# Nanobody design against the IS66 accessory protein TnpB

The target is TnpB, an accessory protein of an IS66 family insertion sequence from an uncultured Sutterella species. Its site is a helical surface with neighbouring loops. All structures and binding effects here are computed predictions, not measurements.

Target sequence: MKFPSGNRRITLVVSPVDLRSGYRSLSAIARAALDIDVESGKEIVVFISRRRTCCKVIWCDERGSATLIRGLHVGRFESFLARAEGPSTKHFTAADLEKFLDGDPIYVKRSGLLS

Starting nanobody: QVQLVESGGGLVQPGGSLRLSCAASGFTLSNYVMNWYRQVPGQGLEWVTSIRTRGRTRYADSVKGRFTVSRDNPKSTVSLQMNSLKPEDTGVYYCMALSVVNLGDVHWGQGTQVTVSS

In silico complex, binder last:
């Protein structure tokens, strides 16, 4: 799925979040837990549900806030290892985000050790 | 049953001080990062300060050196001491609790009005 990321830094929050939260709460979580200021307009933050069947992408521009809600018909969003203390994050490129939003793996392991 | 109730807001002259309190009930405060946000008329929600579970604090640049956040886990309260208040500090101040165990476990208070005016 193509996404208008621009020059924004893209961060996935690895720890699942209850996605009934709207932009206000998700933006506050980004600030309080990750020291990410979505209101700066320079950040994109991705949250995933516990079952990894839904994600929300939040960002801001000079005109207002935006939230993309993405659900998969089949499969689940890729999971990553979380740290034991506090929320874990992973940096995405724009291409990584577009693959992630389709439910595709971000990278293919060349060894085939885990896949 | 989970509640956050802010108090201590009011009208104060520039250069004055206020102490806000946030009383928590229905959950264990020690498992939460506690936060203060403010809503200024005509502007978005602004982060003011955070205090982590073990007491480390962070402040917005606009309030650093003037505001002090503290927590009293046994009393289930968080306080915000606001000194050298300016007219631009006027707004509705919200307490917010963020679980360190379950990131989606977020609680907001109803807010308390702070007005800095002569």
């Amino acid at each position: 799925m193509k996404f208008p990321s621009g020059n924004r830094r893209i961060t996935l929050v690895v720890s699942p979040v209850d996605l009934r939260s709207g932009y206000r709460s998700l933006s506050a979580i980004a600030r309080a837990a990750l020291d990410i200021d979505v209101e700066s307009g320079k950040e994109i933050v991705v949250f995933i549900s516990r079952r990894r069947t839904c994600c929300k992408v939040i960002w801001c521009d000079e005109r207002g806030s935006a939230t993309l809600i993405r659900g998969l018909h089949v499969g689940r969003f890729e999971s990553f290892l979380a740290r034991a203390e506090g929320p874990s994050t992973k940096h995405f490129t724009a291409a990584d985000l577009e693959k992630f939003l389709d439910g595709d793996p971000i990278y293919v392991k060349r060894s085939g050790l885990l896949s | 049953q989970v509640q956050l109730v802010e108090s201590g807001g009011g009208l104060v002259q520039p250069g004055g001080s206020l102490r806000l309190s946030c009383a928590a009930s229905g959950f264990t405060l020690s498992n939460y990062v506690m936060n203060w946000y403010r809503q200024v008329p005509g502007q978005g929600l602004e982060w003011v300060t955070s205090i982590r579970t073990r007491g480390r604090t962070r402040y917005a640049d606009s309030v650093k050196g003037r505001f002090t956040v503290s927590r009293d886990n046994p009393k289930s309260t968080v306080s915000l001491q606001m000194n050298s208040l300016k007219p631009e500090d006027t707004g509705v101040y919200y307490c917010m609790a963020l679980s360190v165990v379950n990131l989606g476990d977020v609680h907001w208070g109803q807010g308390t009005q702070v007005t800095v005016s002569s």

Numbering is sequential along each chain, and all mutations are in the binder. Each variant is built on, and compared with, the best design so far.

## CDR1 and CDR2

What does L29F do in CDR1?

Result: Predicted binding is about the same. Neither leucine nor phenylalanine steadily touches the target, and Leu29 stays.

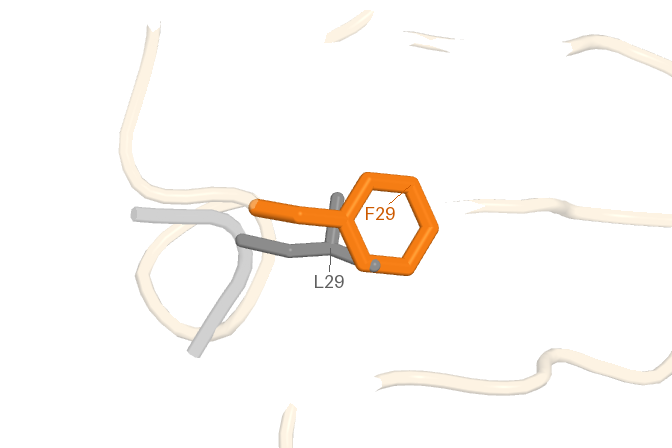
L29F has no target residue close enough to draw; close-ups show old side chains in gray, new ones in orange and target residues in blue. Dashes in these pictures mark polar contacts in a single prediction; the discussion ignores those that don't recur across predictions.

How does S50G in CDR2 fare?

Result: It is predicted to diminish binding. Ser50 grazes target Ala32, and glycine gives that up. Binder Leu103 gains contact with target Ser15, but binder Trp108 loses its hydrogen bond to target Ser25, suggesting a shifted fit.

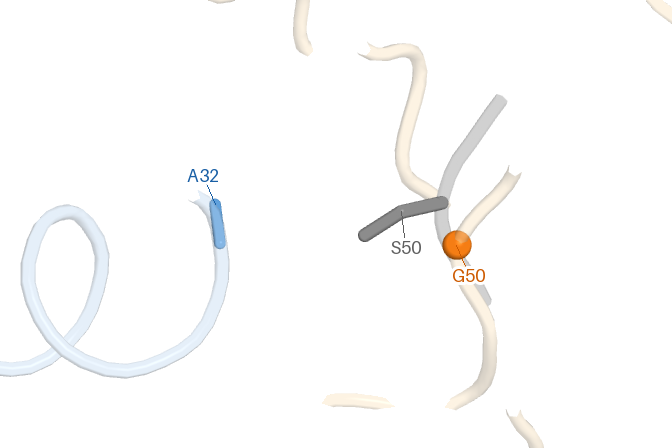
S50G with target Ala32.

What about R58S, also in CDR2?

Result: The variant is a far poorer predicted binder, with no reliable docking. Arg58 forms a salt bridge with target Asp35 and a hydrogen bond to the backbone of target Arg31. Short, neutral serine probably cannot replace that pairing.

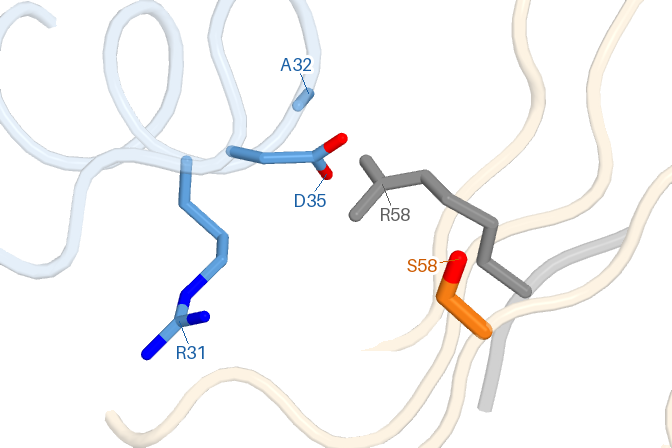
R58S with target Arg31, Ala32 and Asp35.

## Along CDR3

What follows from M96Y at the base of CDR3?

Result: It is predicted to destabilize the complex greatly. Met96 rests against target Ala28, while the tyrosine variant has no dependable placement. A rigid ring may crowd a space that flexible methionine fits.

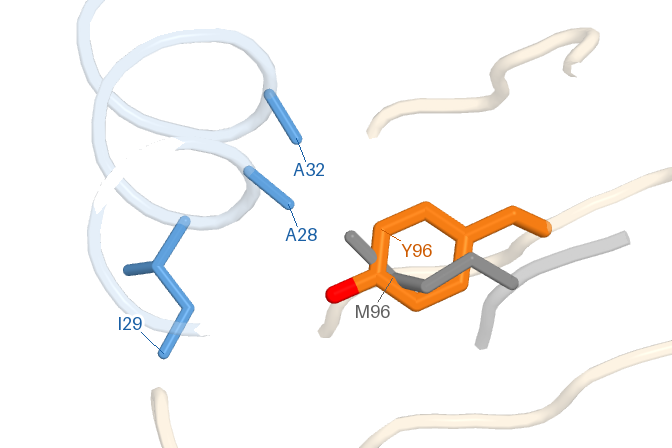
M96Y with target Ala28, Ile29 and Ala32.

How does V106S compare?

Result: This variant is predicted to bind much more weakly, and its position is uncertain. Val106 lies against target Ile29, a nonpolar surface that small, polar serine probably covers poorly.

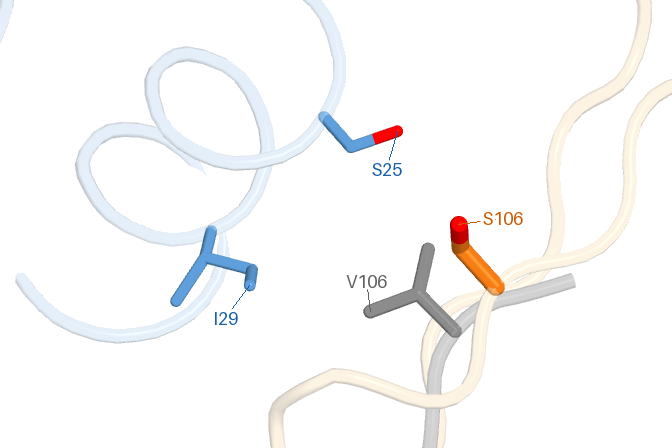
V106S with target Ser25 and Ile29.

Does N102Q make a difference?

Result: Predicted binding hardly moves. Neither amide side chain holds a steady target contact, and Asn102 is retained.

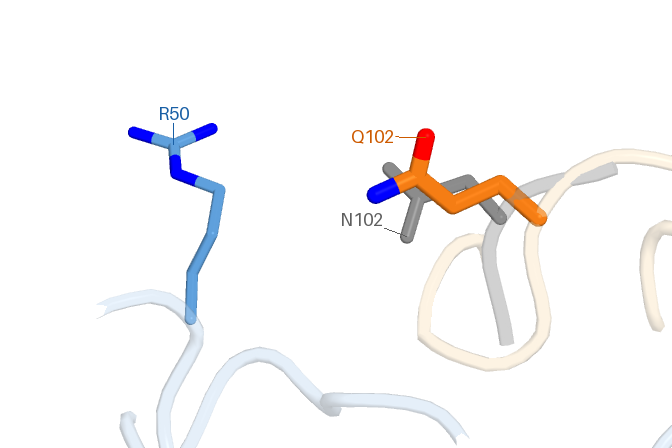
N102Q with target Arg50.

What is the effect of L103R?

Result: Predicted binding falls sharply, and no convincing arrangement emerges. Leu103 nestles against target Val17 and Ile29, where a charged side chain would probably be costly to bury.

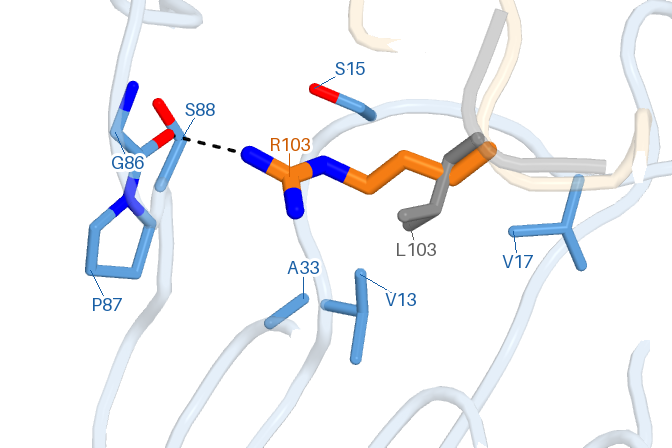
L103R with target residues including Val13, Val17, Ala33 and Pro87.

## Around target Ala32 and Ala33

What does S50R do in CDR2?

Result: It is a much poorer predicted binder that cannot be docked reliably. Serine only brushes target Ala32, and arginine may be too large here or repelled by target Arg31. The starting design remains the best so far.

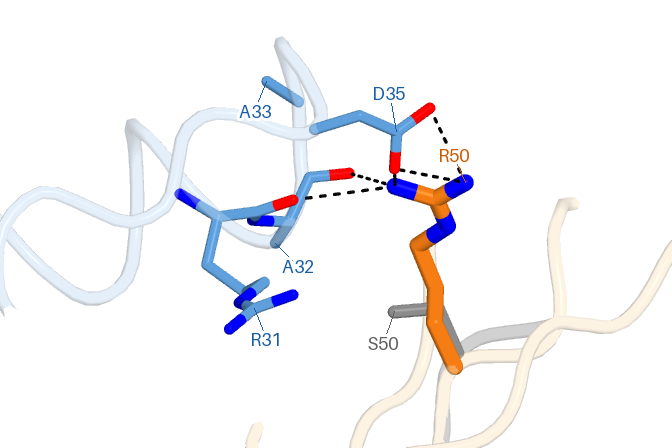
S50R with target Arg31, Ala32, Ala33 and Asp35.

How does V100L in CDR3 fare?

Result: It is predicted to boost binding and is carried forward. Valine has no steady partner, whereas leucine reaches target Ala33 and Pro87. The extra carbon probably lets it bury more nonpolar surface.

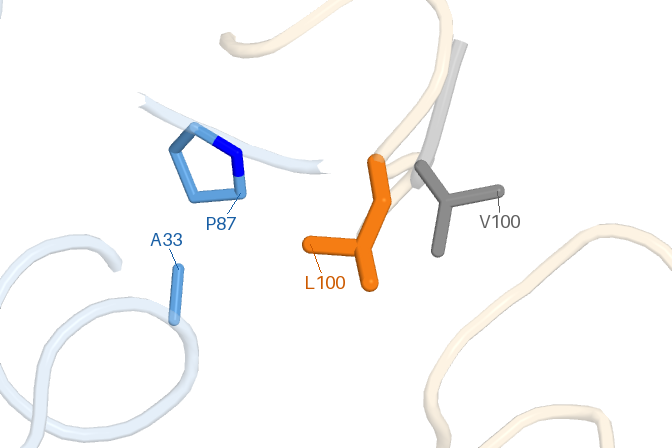
V100L with target Ala33 and Pro87.

What about R52Y in CDR2?

Result: The change is predicted to stabilize the complex, so it joins V100L in the best design so far. Arginine only skims target Ala32 and Ala33. Tyrosine lies against Ala32 and hydrogen-bonds to its backbone, a plausible way to grip a residue with so little side chain.

Binder Val106 also gains contact with target Ser25. In exchange, binder Tyr37 loses its hydrogen bond to the target Ala28 backbone, and binder Leu98 leaves target Ala33.

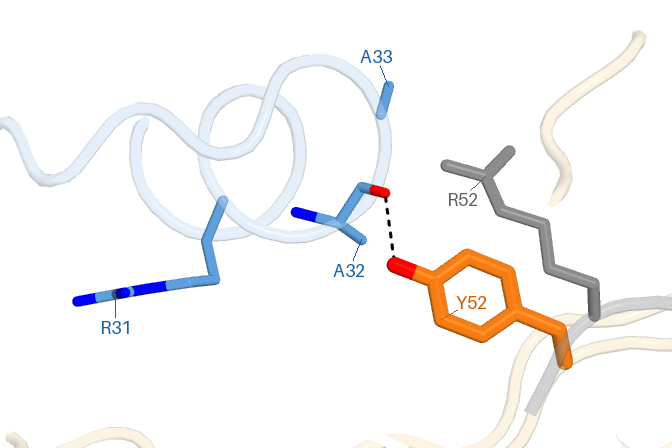
R52Y with target Arg31, Ala32 and Ala33.

## CDR3 across the target's helix and loop

What happens when L98K, L103P, G104R and V106A are combined?

Result: The variant is predicted to bind far more weakly, with no trustworthy placement. Beforehand, Leu98 covers target Ala28, Ile29 and Ala32, and Val106 touches target Ser25 and Ile29. Leu103 meets target Val17 and Pro87 and makes a backbone hydrogen bond with target Asp18.

The mutations add charge, trim nonpolar side chains and remove a backbone NH. Any of these could hurt, and none can be blamed individually.

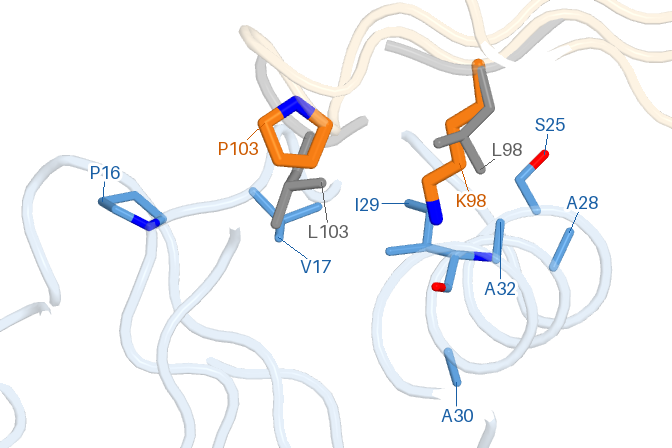
L103P and L98K, laid onto the earlier design's pose, with target residues including Val17, Ala28, Ile29 and Ala32.

How does G104N perform alone?

Result: It is predicted to diminish binding greatly. Glycine only grazes the target, while asparagine presses against target Val17 and Asp18 and hydrogen-bonds to the Asp18 backbone.

Binder Tyr37 and Leu98 recover their lost contacts, but Tyr52 no longer lies against target Ala32, nor Val106 against target Ser25. These exchanges do not clearly explain so large a drop.

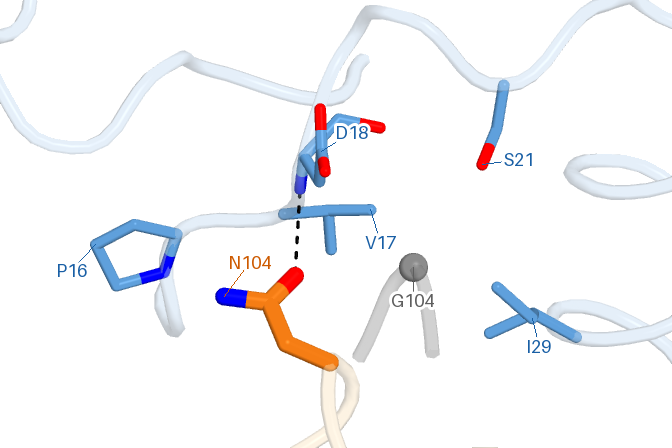
G104N with target Pro16, Val17, Asp18, Ser21 and Ile29.

What does L103Q bring?

Result: A far poorer predicted binder emerges. Glutamine makes backbone hydrogen bonds with target Pro16 and Asp18 but loses leucine's packing against target Val17 and Pro87. Binder Tyr37 regains its hydrogen bond, while Tyr52 loses its packing. Together with L103R, this suggests that position 103 needs a nonpolar side chain.

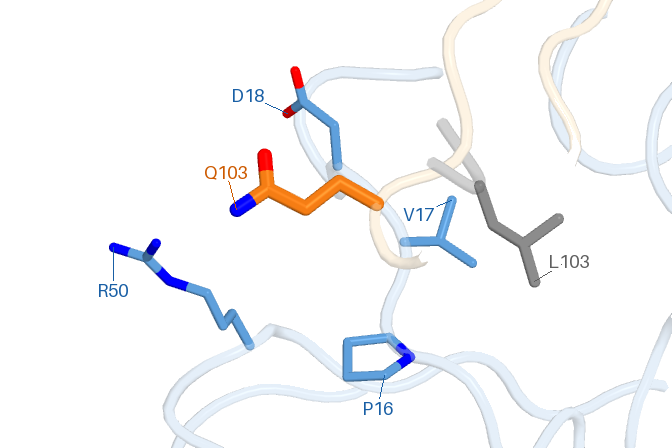
L103Q, with the old binder laid onto the new pose, beside target Pro16, Val17, Asp18 and Arg50.

How do Y52N, M96L, G104V and V106I work together?

Result: They are predicted to destabilize the complex substantially. Asn52 loses tyrosine's hydrogen bond and packing at target Ala32. Leu96, like methionine, just brushes target Ala28, and Ile106 keeps valine's partners. Val104 adds contact with target Val17 and Asp18. The loss at position 52 is a plausible cause, but this variant does not isolate it.

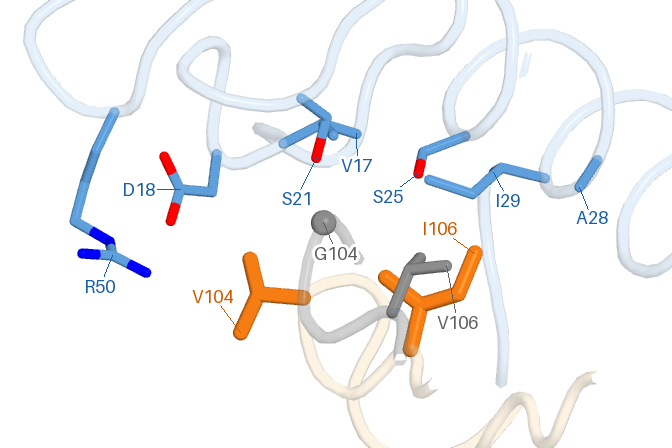
G104V and V106I with target residues including Val17, Asp18, Ser25 and Ile29.

What is the effect of L98P?

Result: Predicted binding is much weaker, and the docking is unreliable. Proline probably cannot match leucine's reach across target Ala28, Ile29 and Ala32, and it may distort CDR3.

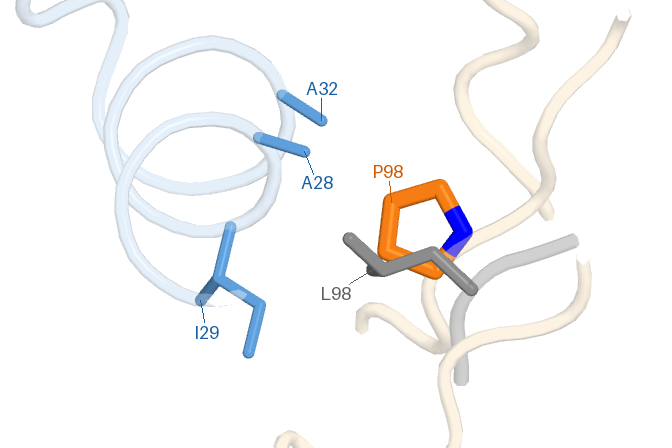
L98P with target Ala28, Ile29 and Ala32.

## CDR2 and CDR3 on either side of the helix

Does R54M in CDR2 matter?

Result: Predicted binding is essentially unchanged. Neither residue steadily contacts the target, so the best design so far still carries only V100L and R52Y.

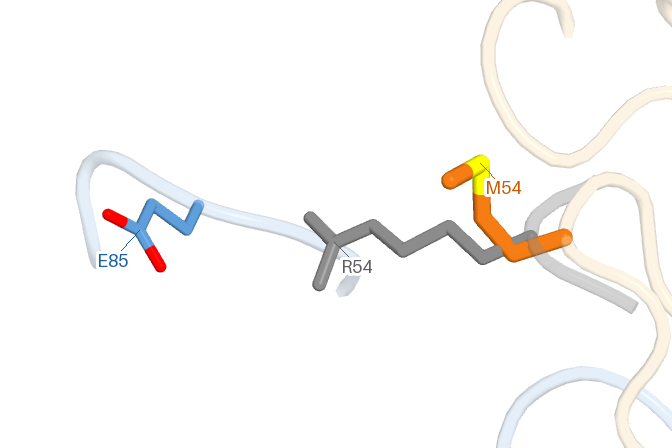
R54M with target Glu85.

What comes of T57I, R58K, G104N and V106Y together?

Result: The variant is predicted to bind more tightly and is kept. Position 57 has no steady target contact before or after. Lys58 preserves the salt bridge with target Asp35, dropping both arginine's backbone hydrogen bond and its close approach to the like-charged target Arg31.

Asn104 again meets target Val17 and Asp18 and bonds to the Asp18 backbone. Tyr106 keeps valine's contacts with target Ser25 and Ile29 and adds a hydrogen bond to target Ser21. Binder Leu103 gains target Ile29, while binder Leu98 loses target Ala32.

No single mutation can take the credit. G104N is strongly unfavorable alone, so its effect appears to depend on the accompanying changes.

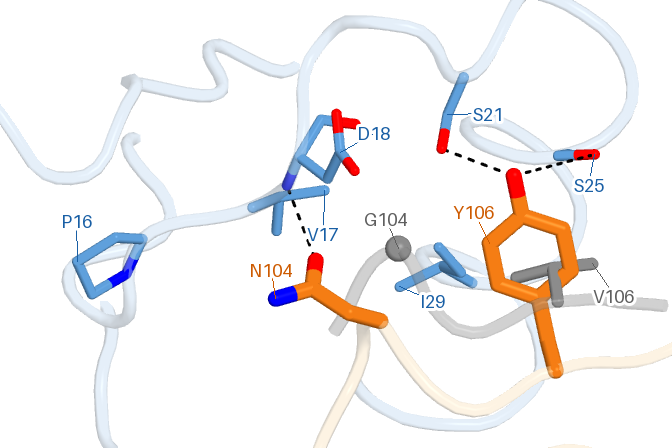
G104N and V106Y with target Pro16, Val17, Asp18, Ser21, Ser25 and Ile29.

## The whole interface

The best design overall carries R52Y, T57I, R58K, V100L, G104N and V106Y. It is a far better predicted binder than the starting nanobody, with a confidently modelled interface.

Final nanobody: QVQLVESGGGLVQPGGSLRLSCAASGFTLSNYVMNWYRQVPGQGLEWVTSIYTRGRIKYADSVKGRFTVSRDNPKSTVSLQMNSLKPEDTGVYYCMALSLVNLNDYHWGQGTQVTVSS

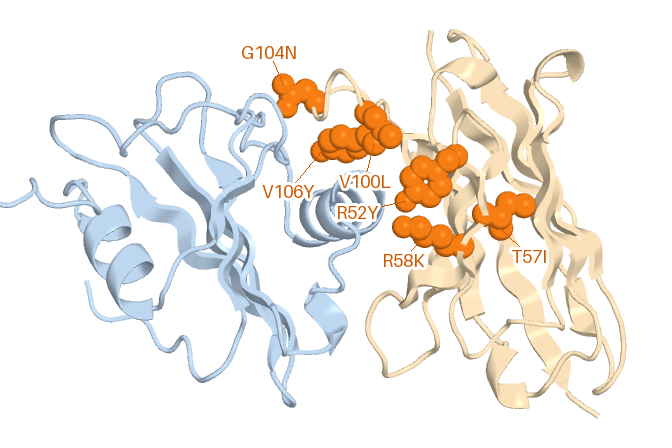
The final complex, with the target in pale blue, the binder in pale orange and side chains that differ from the start as orange spheres.

The predictions favor nonpolar cover for target Val17, Ala28, Ile29 and Ala33, supplied by binder Met96, Leu98, Leu100 and Leu103. Position 106 appears to need enough bulk to cover target Ile29, as valine and tyrosine provide. Framework Tyr37, Leu45, Trp47 and Trp108, never varied here, meet target Arg24, Ser25, Ala28 and Arg31.

Around this core, the predictions favor binder Tyr52 bonding to the target Ala32 backbone and a positive side chain at 58 facing target Asp35. Asn104 is favored only in combination with T57I, R58K and V106Y.

They disfavor glycine or arginine at binder position 50, serine at 58 or 106, tyrosine at 96, proline at 98, and charged or polar side chains at 103. The substitutions tried at 29, 54 and 102 make little predicted difference.